Client: The target is the Mop domain-containing protein from Campylobacter: MIRAKIVGILTKDDVSLFELKGLNLEANLFMLVLNEASKFALDDEIDLGFKSSDVILAKDKLSNSSLENELKCVIEAINFGEILSVISLKCGEIYFEAIISNHALKTMNIGENDEVFAYIKSTSIHISTQK

The starting nanobody, numbered sequentially along its chain, is: EVQLVESGGGVVQPGGSLRLSCAASGFTFSDANMYWYRQAAGIERELIASIYTGDYTKYVDSVKGRFTISRDNSENTMYLQMNSLRAEDTGLYYCTASVRIPGLRPPRWEKYWGQGTLVTVSS

Here is the predicted structure of the unmutated complex.
Amino acid sequence: MIRAKIVGILTKDDVSLFELKGLNLEANLFMLVLNEASKFALDDEIDLGFKSSDVILAKDKLSNSSLENELKCVIEAINFGEILSVISLKCGEIYFEAIISNHALKTMNIGENDEVFAYIKSTSIHISTQK
Amino acid sequence: EVQLVESGGGVVQPGGSLRLSCAASGFTFSDANMYWYRQAAGIERELIASIYTGDYTKYVDSVKGRFTISRDNSENTMYLQMNSLRAEDTGLYYCTASVRIPGLRPPRWEKYWGQGTLVTVSS
């Protein structure tokens, strides 16, 4: 989960684009929200979540893409399964996982201590309801 | 208690070979990812070879083709076969293991280090 402050809200009809300042992150994050923007205001602090299966990894920084959320990470560990691997990632104080196929992992030739870029679509980030 | 004990270091001529061993205890060896690091004088520790629980291995470019990492899960031992040794391979070689900390979400790993074994390559 990422703790973030709402620093921008752009709403048209039932669709809102939230701009979010993450704790200790240099770049802002973007989240598309349907039907719930009226519950939130500028300067509200919220927790953001996303599925490990929605994390895209790249060895090199992407340019000119619609992937609006970029986290520069270090691989802390790889839990190597038979077909899938779970990649443990650290970005500053933020810890999360990505799930990729073993084929992709080997093709990328990535391992512990490698720097990678993690991307999450603005439609794949959600507000965590906390439990 | 987790223990990693390196052996096999020594003095060797350029072009020579050494085989390092790392005996592990205190954790389920077959579930751990294992690594070799080296440290030359005045330089930070460098990850040089990795072996994961699958058949996946990874090497830094400077040792690729000369060094081979392997493991024997039945003996709880990891190896580094070092061939075509060069003067720049001189340093202290560390065995390390990443062991999953139980019960954490997201999963976290703790890294354990051996004491190191010295490799000196000189004529």
């Amino acid at each position: 989960m990422i703790r973030a402050k709402i620093v921008g809200i752009l709403t048209k009809d039932d669709v809102s684009l939230f701009e979010l300042k993450g704790l200790n992150l240099e770049a802002n994050l973007f989240m598309l929200v349907l039907n719930e923007a009226s519950k939130f205001a500028l300067d509200d602090e919220i927790d953001l979540g996303f599925k490990s299966s929605d994390v895209i990894l790249a060895k090199d920084k992407l340019s000119n893409s619609s992937l609006e959320n970029e986290l520069k990470c270090v691989i802390e560990a790889i839990n190597f399964g038979e077909i899938l691997s779970v990649i443990s990632l650290k970005c500053g104080e933020i810890y999360f996982e990505a799930i990729i196929s073993n084929h992709a992992l080997k093709t990328m030739n990535i391992g512990e201590n490698d720097e990678v870029f993690a991307y999450i679509k603005s439609t794949s980030i959600h507000i965590s309801t906390q439990k | 208690e987790v223990q990693l004990v390196e052996s096999g270091g020594g003095v060797v001529q350029p072009g020579g070979s050494l085989r390092l061993s790392c005996a592990a205890s205190g954790f389920t060896f077959s579930d751990a990812n294992m690594y070799w690091y080296r440290q030359a004088a005045g330089i930070e520790r460098e990850l040089i070879a990795s072996i994961y629980t699958g058949d996946y291995t990874k090497y830094v470019d400077s040792v690729k083709g000369r060094f081979t990492i392997s493991r024997d899960n039945s003996e709880n031992t990891m190896y580094l076969q070092m061939n075509s040794l060069r003067a720049e391979d001189t340093g202290l070689y560390y065995c390390t293991a990443s062991v999953r900390i139980p019960g954490l979400r997201p999963p976290r790993w703790e890294k354990y280090w051996g004491q190191g074994t010295l490799v000196t390559v000189s004529s």

Consultant: Every structure and binding outcome here comes from prediction, and nothing is measured.

Client: How does the nanobody fare with Tyr56→Met + Lys58→Ser + Ser98→Val?

Consultant: It is predicted to bind worse, so the starting design remains our reference, the best so far. In CDR2, Tyr56 lies against target Phe80, Leu105 and Lys106 and hydrogen-bonds to the Ile110 backbone, while Lys58 forms a salt bridge with target Asp114. Ser98, in CDR3, only grazes target Glu112. The variant cannot be placed reliably, so its contacts are unknown. Losing the ring and the charge may matter, but no single mutation can be blamed.

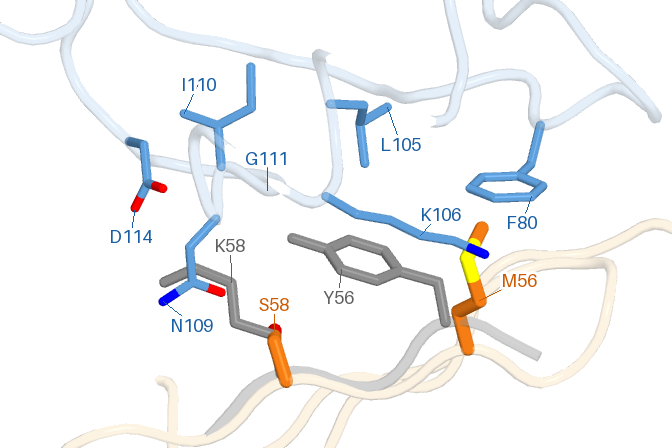
Tyr56→Met and Lys58→Ser, with old side chains in gray, new ones in orange, and target residues including Phe80, Leu105 and Asp114 in blue. These views use one predicted model apiece and draw its polar contacts as dashes; some don't hold up in repeat predictions, and the text doesn't count them.

Client: What about Tyr56→Phe alone?

Consultant: That is predicted to diminish binding. Phenylalanine keeps the ring but lacks the hydroxyl, the likely partner of the target's Ile110 backbone. No dependable binding mode emerges, and I infer that the ring alone is not enough here.

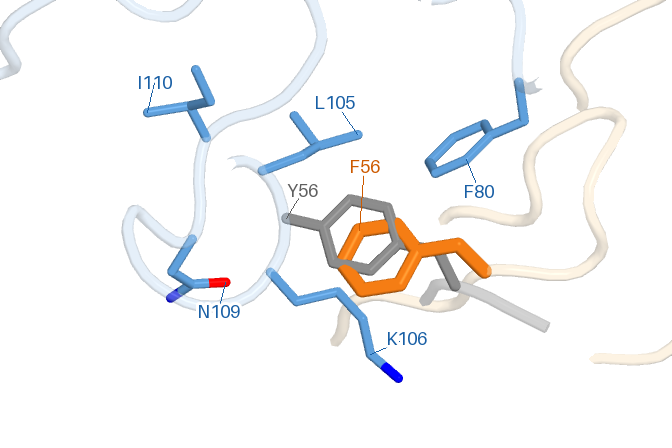
Tyr56→Phe beside target Phe80, Leu105, Lys106 and Ile110.

Client: What does Ser98→Asp do?

Consultant: The modelled interface deteriorates. The small, neutral serine sits at the edge of target Glu112, with Glu76 also nearby. Aspartate would bring a negative charge toward those carboxylates, so repulsion is a plausible cause, although the variant's position is uncertain.

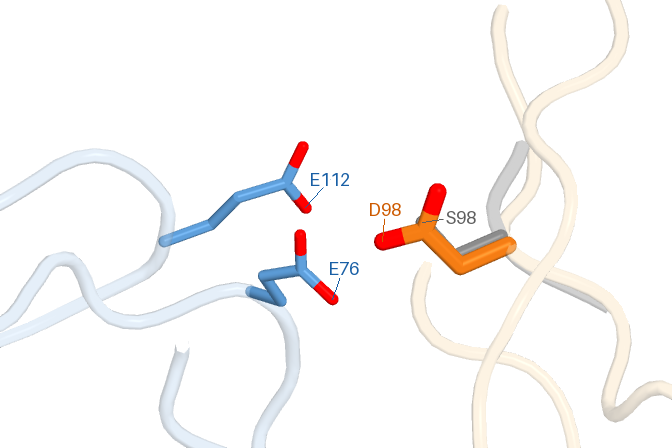
Ser98→Asp with target Glu76 and Glu112.

Client: And Asn33→Leu, in CDR1?

Consultant: It is predicted to be damaging. Asn33 hydrogen-bonds to the backbone of target Ile78, in a strand. Leucine is similar in size but has no polar group to offer, which could leave that backbone without a partner. The prediction does not settle where the leucine ends up.

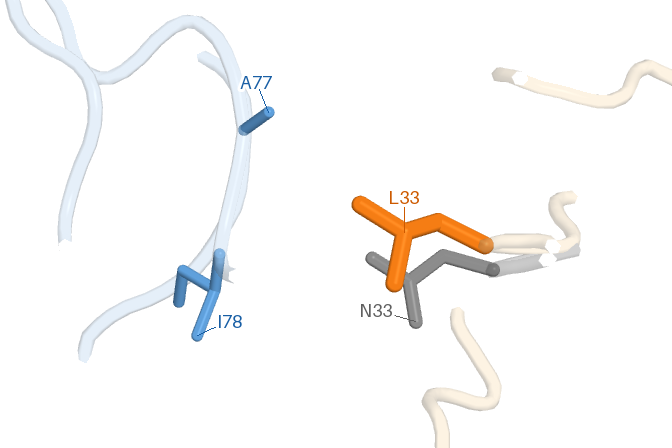
Asn33→Leu next to target Ala77 and Ile78.

Client: How does Pro107→Ser, in CDR3, turn out?

Consultant: It is predicted to boost binding, and this variant becomes the reference. Proline simply rests against target Glu97, whereas serine hydrogen-bonds to it through both backbone and side chain. That makes chemical sense, since proline has no backbone NH, and serine offers a carboxylate both an NH and a hydroxyl. The binder's neighbouring Pro106 also gains contact with Glu97.

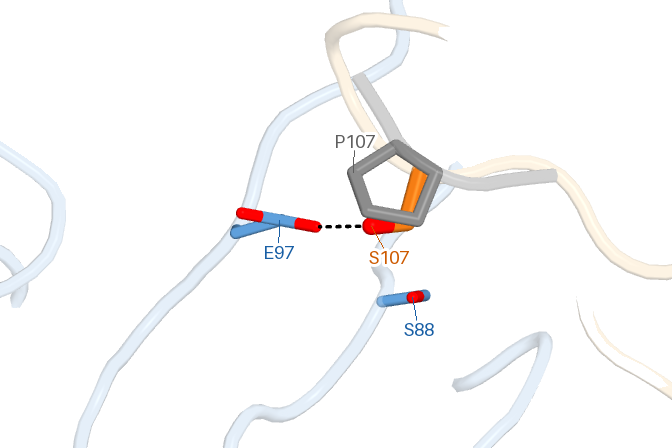
Pro107→Ser with target Ser88 and Glu97.

Client: The next round is Thr53→Tyr + Arg100→Lys + Ser107→Asn. What happens?

Consultant: This variant is predicted to bind worse than the reference. There, Thr53 hydrogen-bonds to the backbone of target Phe80, Arg100 brushes target Asn79, and Ser107 engages target Glu97. Larger side chains at 53 and 107 might disturb those short polar links, but without a trustworthy complex or separate variants, the cause stays open.

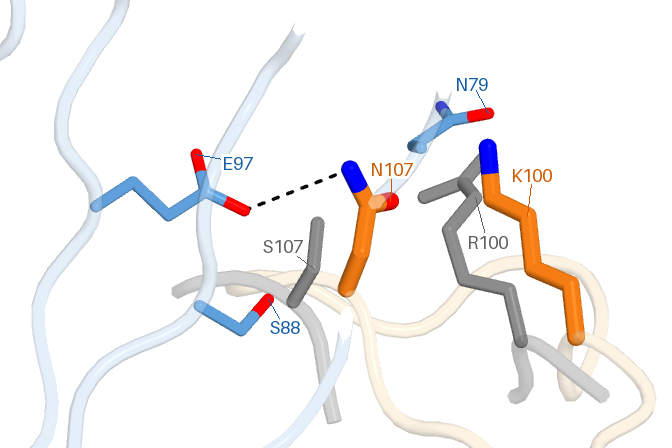
Ser107→Asn and Arg100→Lys near target Asn79, Ser88 and Glu97.

Client: What comes of Asn33→Tyr + Gly54→Tyr + Pro106→Ala?

Consultant: The modelled interface deteriorates sharply, and no clear docking arrangement remains. In the reference, Asn33 bonds to the target's Ile78 backbone, Gly54 just reaches target Phe80, and Pro106 lies along target Tyr95, Phe96 and Glu97. The tyrosines may crowd the target strand while alanine covers less surface, though these effects cannot be separated.

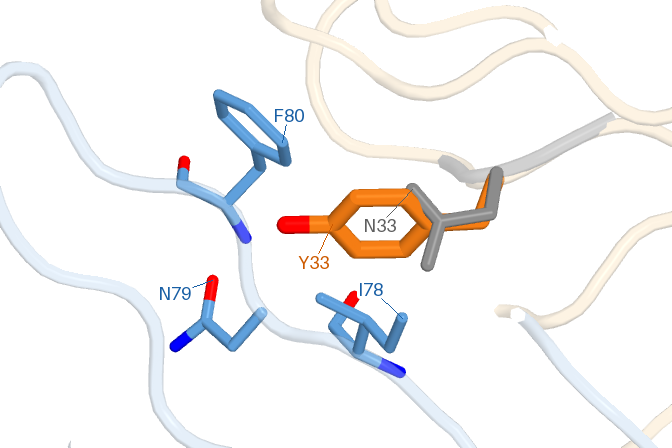
Asn33→Tyr beside target Ile78, Asn79 and Phe80.

Client: And Thr53→Trp + Lys58→Arg + Trp109→Gly?

Consultant: Together they are predicted to be very damaging. Trp109 in CDR3 covers target Ala77, Ile78 and Asn79 and hydrogen-bonds to Ser88, and glycine has no side chain to do that work. Tryptophan at 53 may be too bulky beside target Phe80, while arginine at 58 keeps the charge facing target Asp114 but changes its shape. Any of these could contribute, as the new contacts are unresolved.

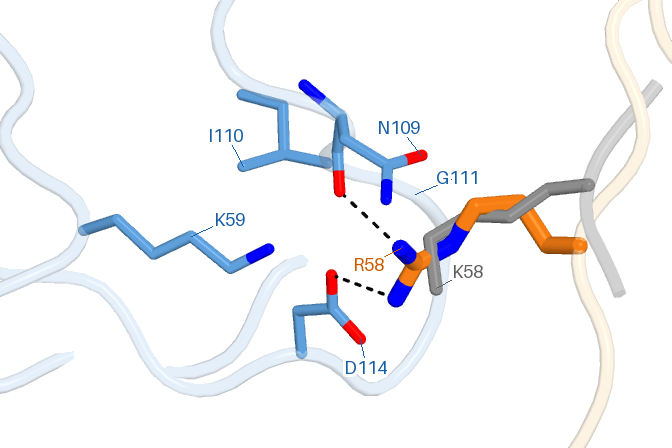
Lys58→Arg with target Asn109, Ile110, Gly111 and Asp114.

Client: What about Tyr52→Phe + Pro106→Gly + Arg108→Leu?

Consultant: That set is predicted to diminish binding greatly. Tyr52 touches target Ile78 and hydrogen-bonds to the Glu112 backbone. Arg108 pairs with target Glu76 and, like Pro106, leans on target Tyr95. The variant has no reliable placement, perhaps because it gives up a hydroxyl, a positive charge and some loop rigidity all at once.

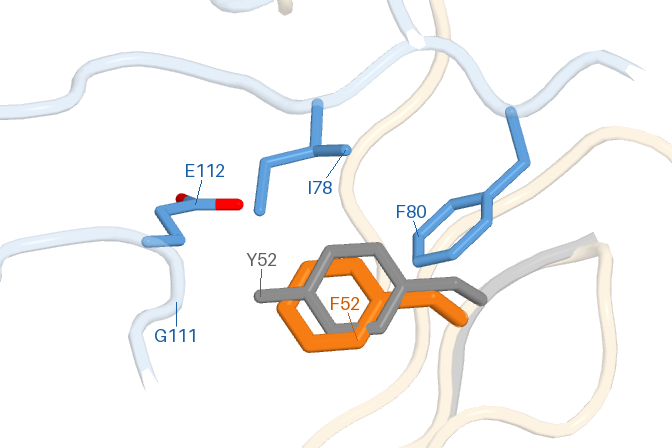
Tyr52→Phe among target Ile78, Phe80, Gly111 and Glu112.

Client: How does Ser107→Leu compare with the reference?

Consultant: It is predicted to bind worse. Leucine retains a backbone NH but replaces the hydroxyl beside target Glu97 with a bulky hydrocarbon. Its contacts cannot be read with confidence, but the result suggests that the benefit of serine involves more than removing proline.

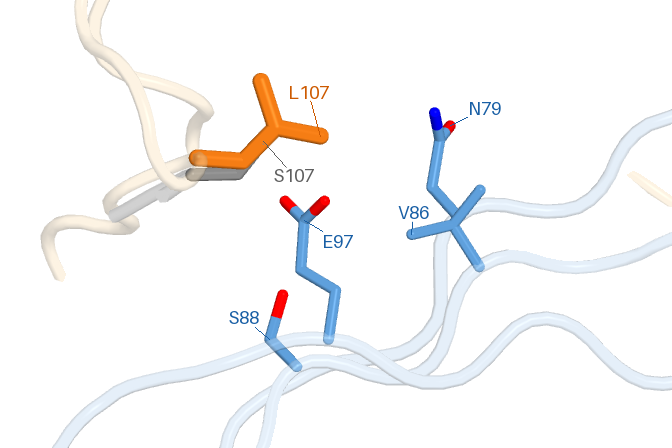
Ser107→Leu near target Asn79, Val86, Ser88 and Glu97.

Client: What is the result for Tyr56→Arg?

Consultant: The modelled interface deteriorates badly, leaving no convincing bound arrangement. Tyrosine lays its ring against target Phe80, Leu105 and Lys106. A flexible, positively charged arginine probably suits that largely hydrophobic patch poorly, especially with a lysine already there.

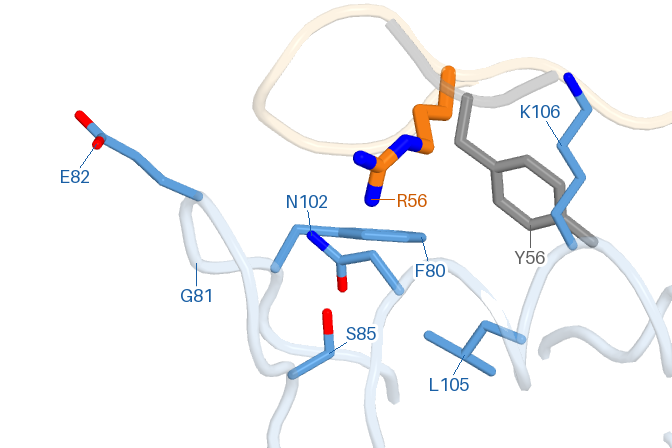
Tyr56→Arg with target residues including Phe80, Glu82, Leu105 and Lys106.

Client: And Lys58→Gln?

Consultant: This mutation is predicted to be damaging. Lys58 runs along the target loop at Asn109, Ile110 and Gly111 and makes a salt bridge with Asp114. Glutamine is shorter and neutral, so lost reach or lost charge could be responsible. The variant's geometry is too uncertain to say which.

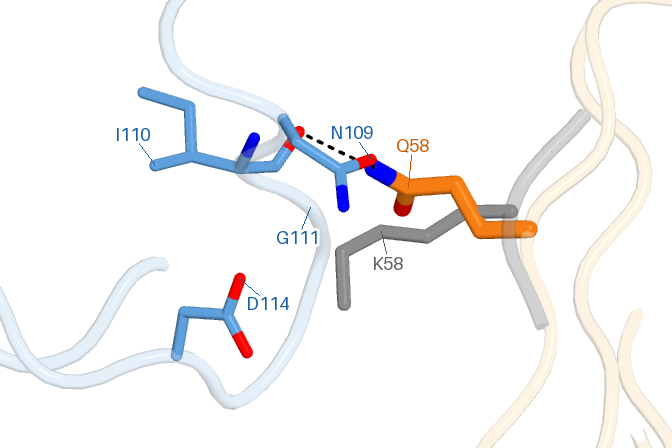
Lys58→Gln beside target Asn109, Ile110, Gly111 and Asp114.

Client: What happens with Ser98→Arg?

Consultant: The modelled interface improves, and the reference now carries Arg98 along with Ser107. Serine hardly reaches target Ala77 and Glu112. Arginine forms salt bridges with target Glu76 and Glu112, rests against Glu112 and hydrogen-bonds to the Glu76 backbone. Elsewhere, binder Trp109 gains contact with Glu76, while framework Leu47 loses contact with target Asn113. Taken with the aspartate result, this suggests an acidic site that favors a long, positive side chain.

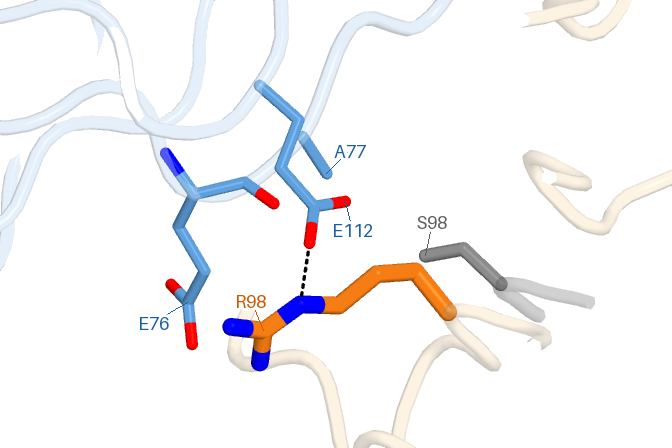
Ser98→Arg with target Glu76, Ala77 and Glu112.

Client: How does Asp55→Gln, in CDR2, fare?

Consultant: It is predicted to diminish binding. Aspartate only skims target Phe80 and Lys106, and glutamine makes no lasting contact, so the cost may be indirect. Binder Thr53 loses its hydrogen bond to the Phe80 backbone, and target Glu76 loses both its salt bridge with Arg98 and its packing with Trp109. New contacts from Arg98 to target Ala77 and from Trp109 to target Asn79 apparently do not compensate.

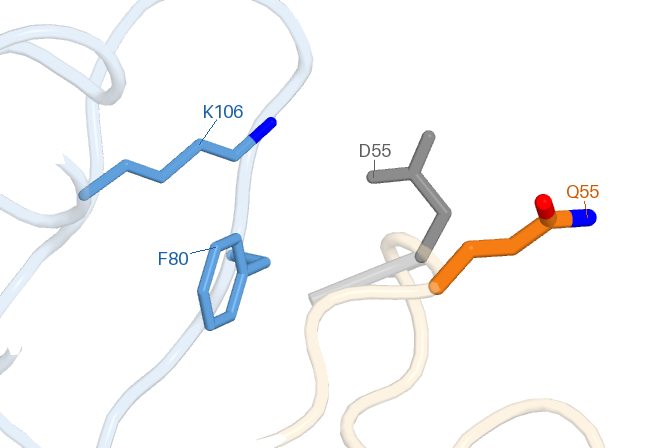
Asp55→Gln near target Phe80 and Lys106.

Client: What about Thr53→Ser + Gly54→Ala + Thr57→Ile?

Consultant: The combination is predicted to be advantageous, and all three mutations enter the reference. Thr53 hydrogen-bonds to target Asn79 and the Phe80 backbone, whereas Ser53 sits against Phe80. Ala54 loses glycine's faint touch on that residue, and position 57 has no persistent contact before or after.

The gains appear in their neighbours. Asp55 now meets target Phe80, Tyr56 adds a hydrogen bond to the target's Leu105 backbone, and Lys58 bonds to target Asn109. However, the salt bridges from Lys58 to target Asp114 and from Arg98 to target Glu76 disappear. CDR2 may settle into a better fit, but the contacts do not fully explain the result, and no one mutation earns the credit.

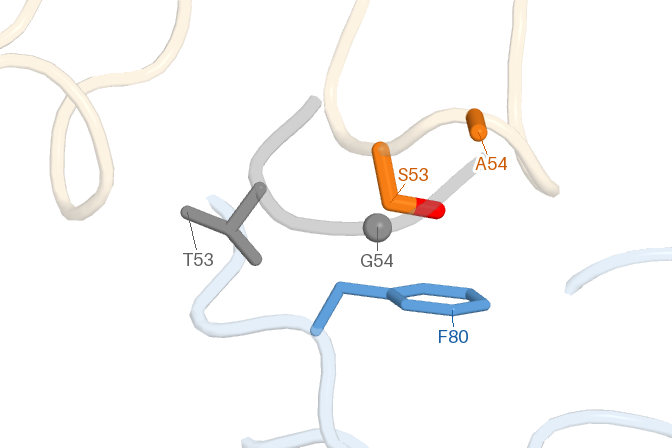
Thr53→Ser and Gly54→Ala beside target Phe80.

Client: What does Tyr56→Arg do on this reference?

Consultant: Again the variant is predicted to bind far worse, with no well-defined complex. Here the tyrosine hydrogen-bonds to the backbones of target Leu105 and Ile110 while keeping its ring contacts. The altered CDR2 seems no more able to accommodate arginine than the earlier one.

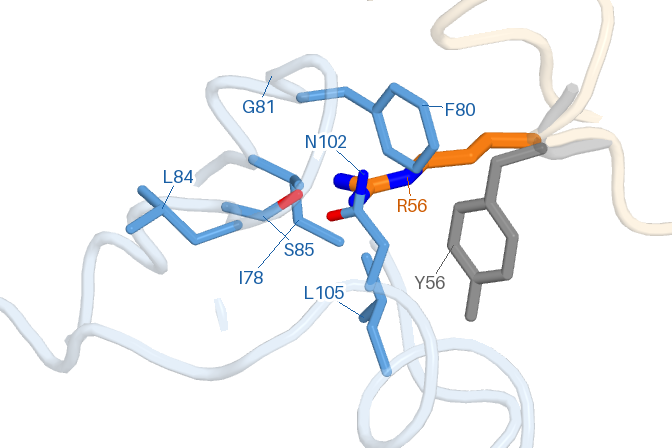
Tyr56→Arg among target residues including Ile78, Phe80, Leu84 and Leu105.

Client: And Tyr56→Thr?

Consultant: That is predicted to be severely damaging. Threonine has a hydroxyl, but it is probably too short to cover target Phe80 and reach the Leu105 and Ile110 backbones. Its placement is unreliable, yet the substitutions at 56 all fit a need for the ring and hydroxyl together.

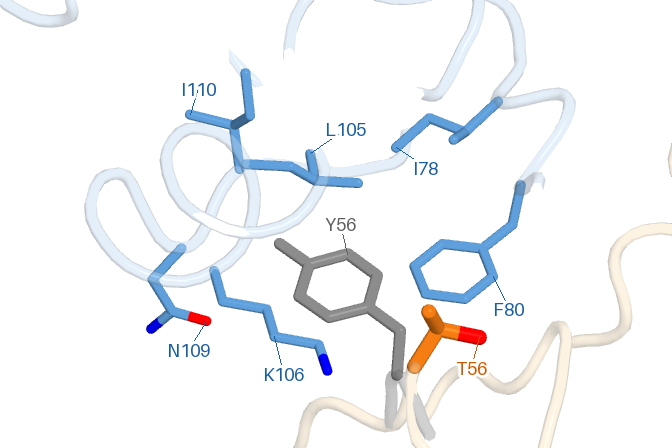
Tyr56→Thr with target Phe80, Leu105, Lys106 and Ile110.

Client: How does Arg98→Lys turn out?

Consultant: It is predicted to be tolerated, with binding essentially unchanged, and the reference keeps arginine. Lysine preserves the hydrogen bond to the target's Glu76 backbone and the salt bridge with Glu112, though not the packing against Glu112. Positive charge and reach therefore seem to matter more than arginine's particular shape.

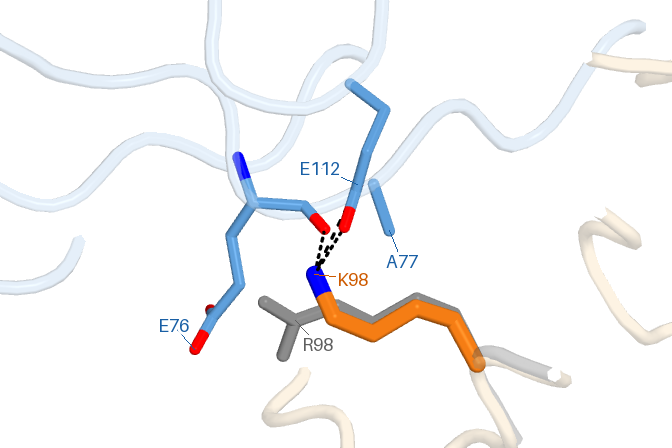
Arg98→Lys beside target Glu76, Ala77 and Glu112.

Client: Which design is best overall?

Consultant: The one carrying Thr53→Ser + Gly54→Ala + Thr57→Ile + Ser98→Arg + Pro107→Ser. It is predicted to bind far better than the starting nanobody, and its interface is modelled with confidence. Its sequence is: EVQLVESGGGVVQPGGSLRLSCAASGFTFSDANMYWYRQAAGIERELIASIYSADYIKYVDSVKGRFTISRDNSENTMYLQMNSLRAEDTGLYYCTARVRIPGLRPSRWEKYWGQGTLVTVSS

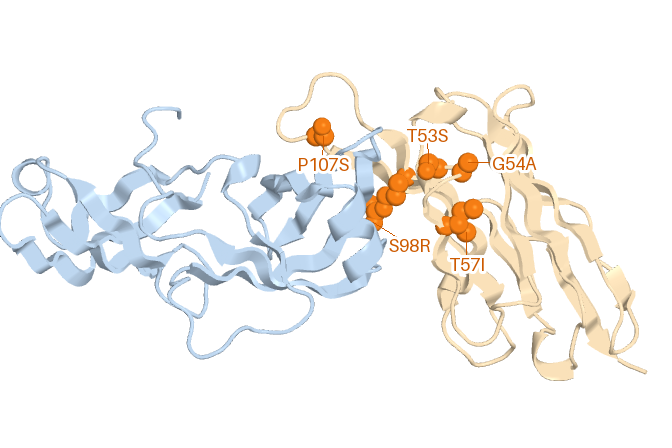
The whole final complex, with the target in pale blue, the binder in pale orange, and side chains that differ from the start as orange spheres.

Client: So what does this target want from a binder?

Consultant: The predictions favor positive charges and hydrogen-bond donors facing its glutamates. That means arginine or lysine at binder position 98 for target Glu112, and a small, polar serine at 107 for target Glu97. In CDR2 they favor tyrosine at 56, with its ring on the target's Phe80 and Leu105 patch and its hydroxyl available to the backbone, and lysine at 58 along the target's Asn109 loop. Binder Ser53, Ala54 and Ile57 are supported only as a set. In CDR1, the polar Asn33 suits the target's Ile78 backbone.

Binder Tyr52, Pro106, Arg108 and Trp109 also look worth keeping for their packing and polar contacts, although they are only mutated in combinations. Tyr35 and Lys111 engage target Glu112, and Tyr37 bonds to target Asn113, but no round tests them.

The predictions argue against a negative charge at 98, leucine in place of the hydrogen-bonding residues at 33 or 107, glutamine at 55 or 58, and giving up either the ring or the hydroxyl of Tyr56.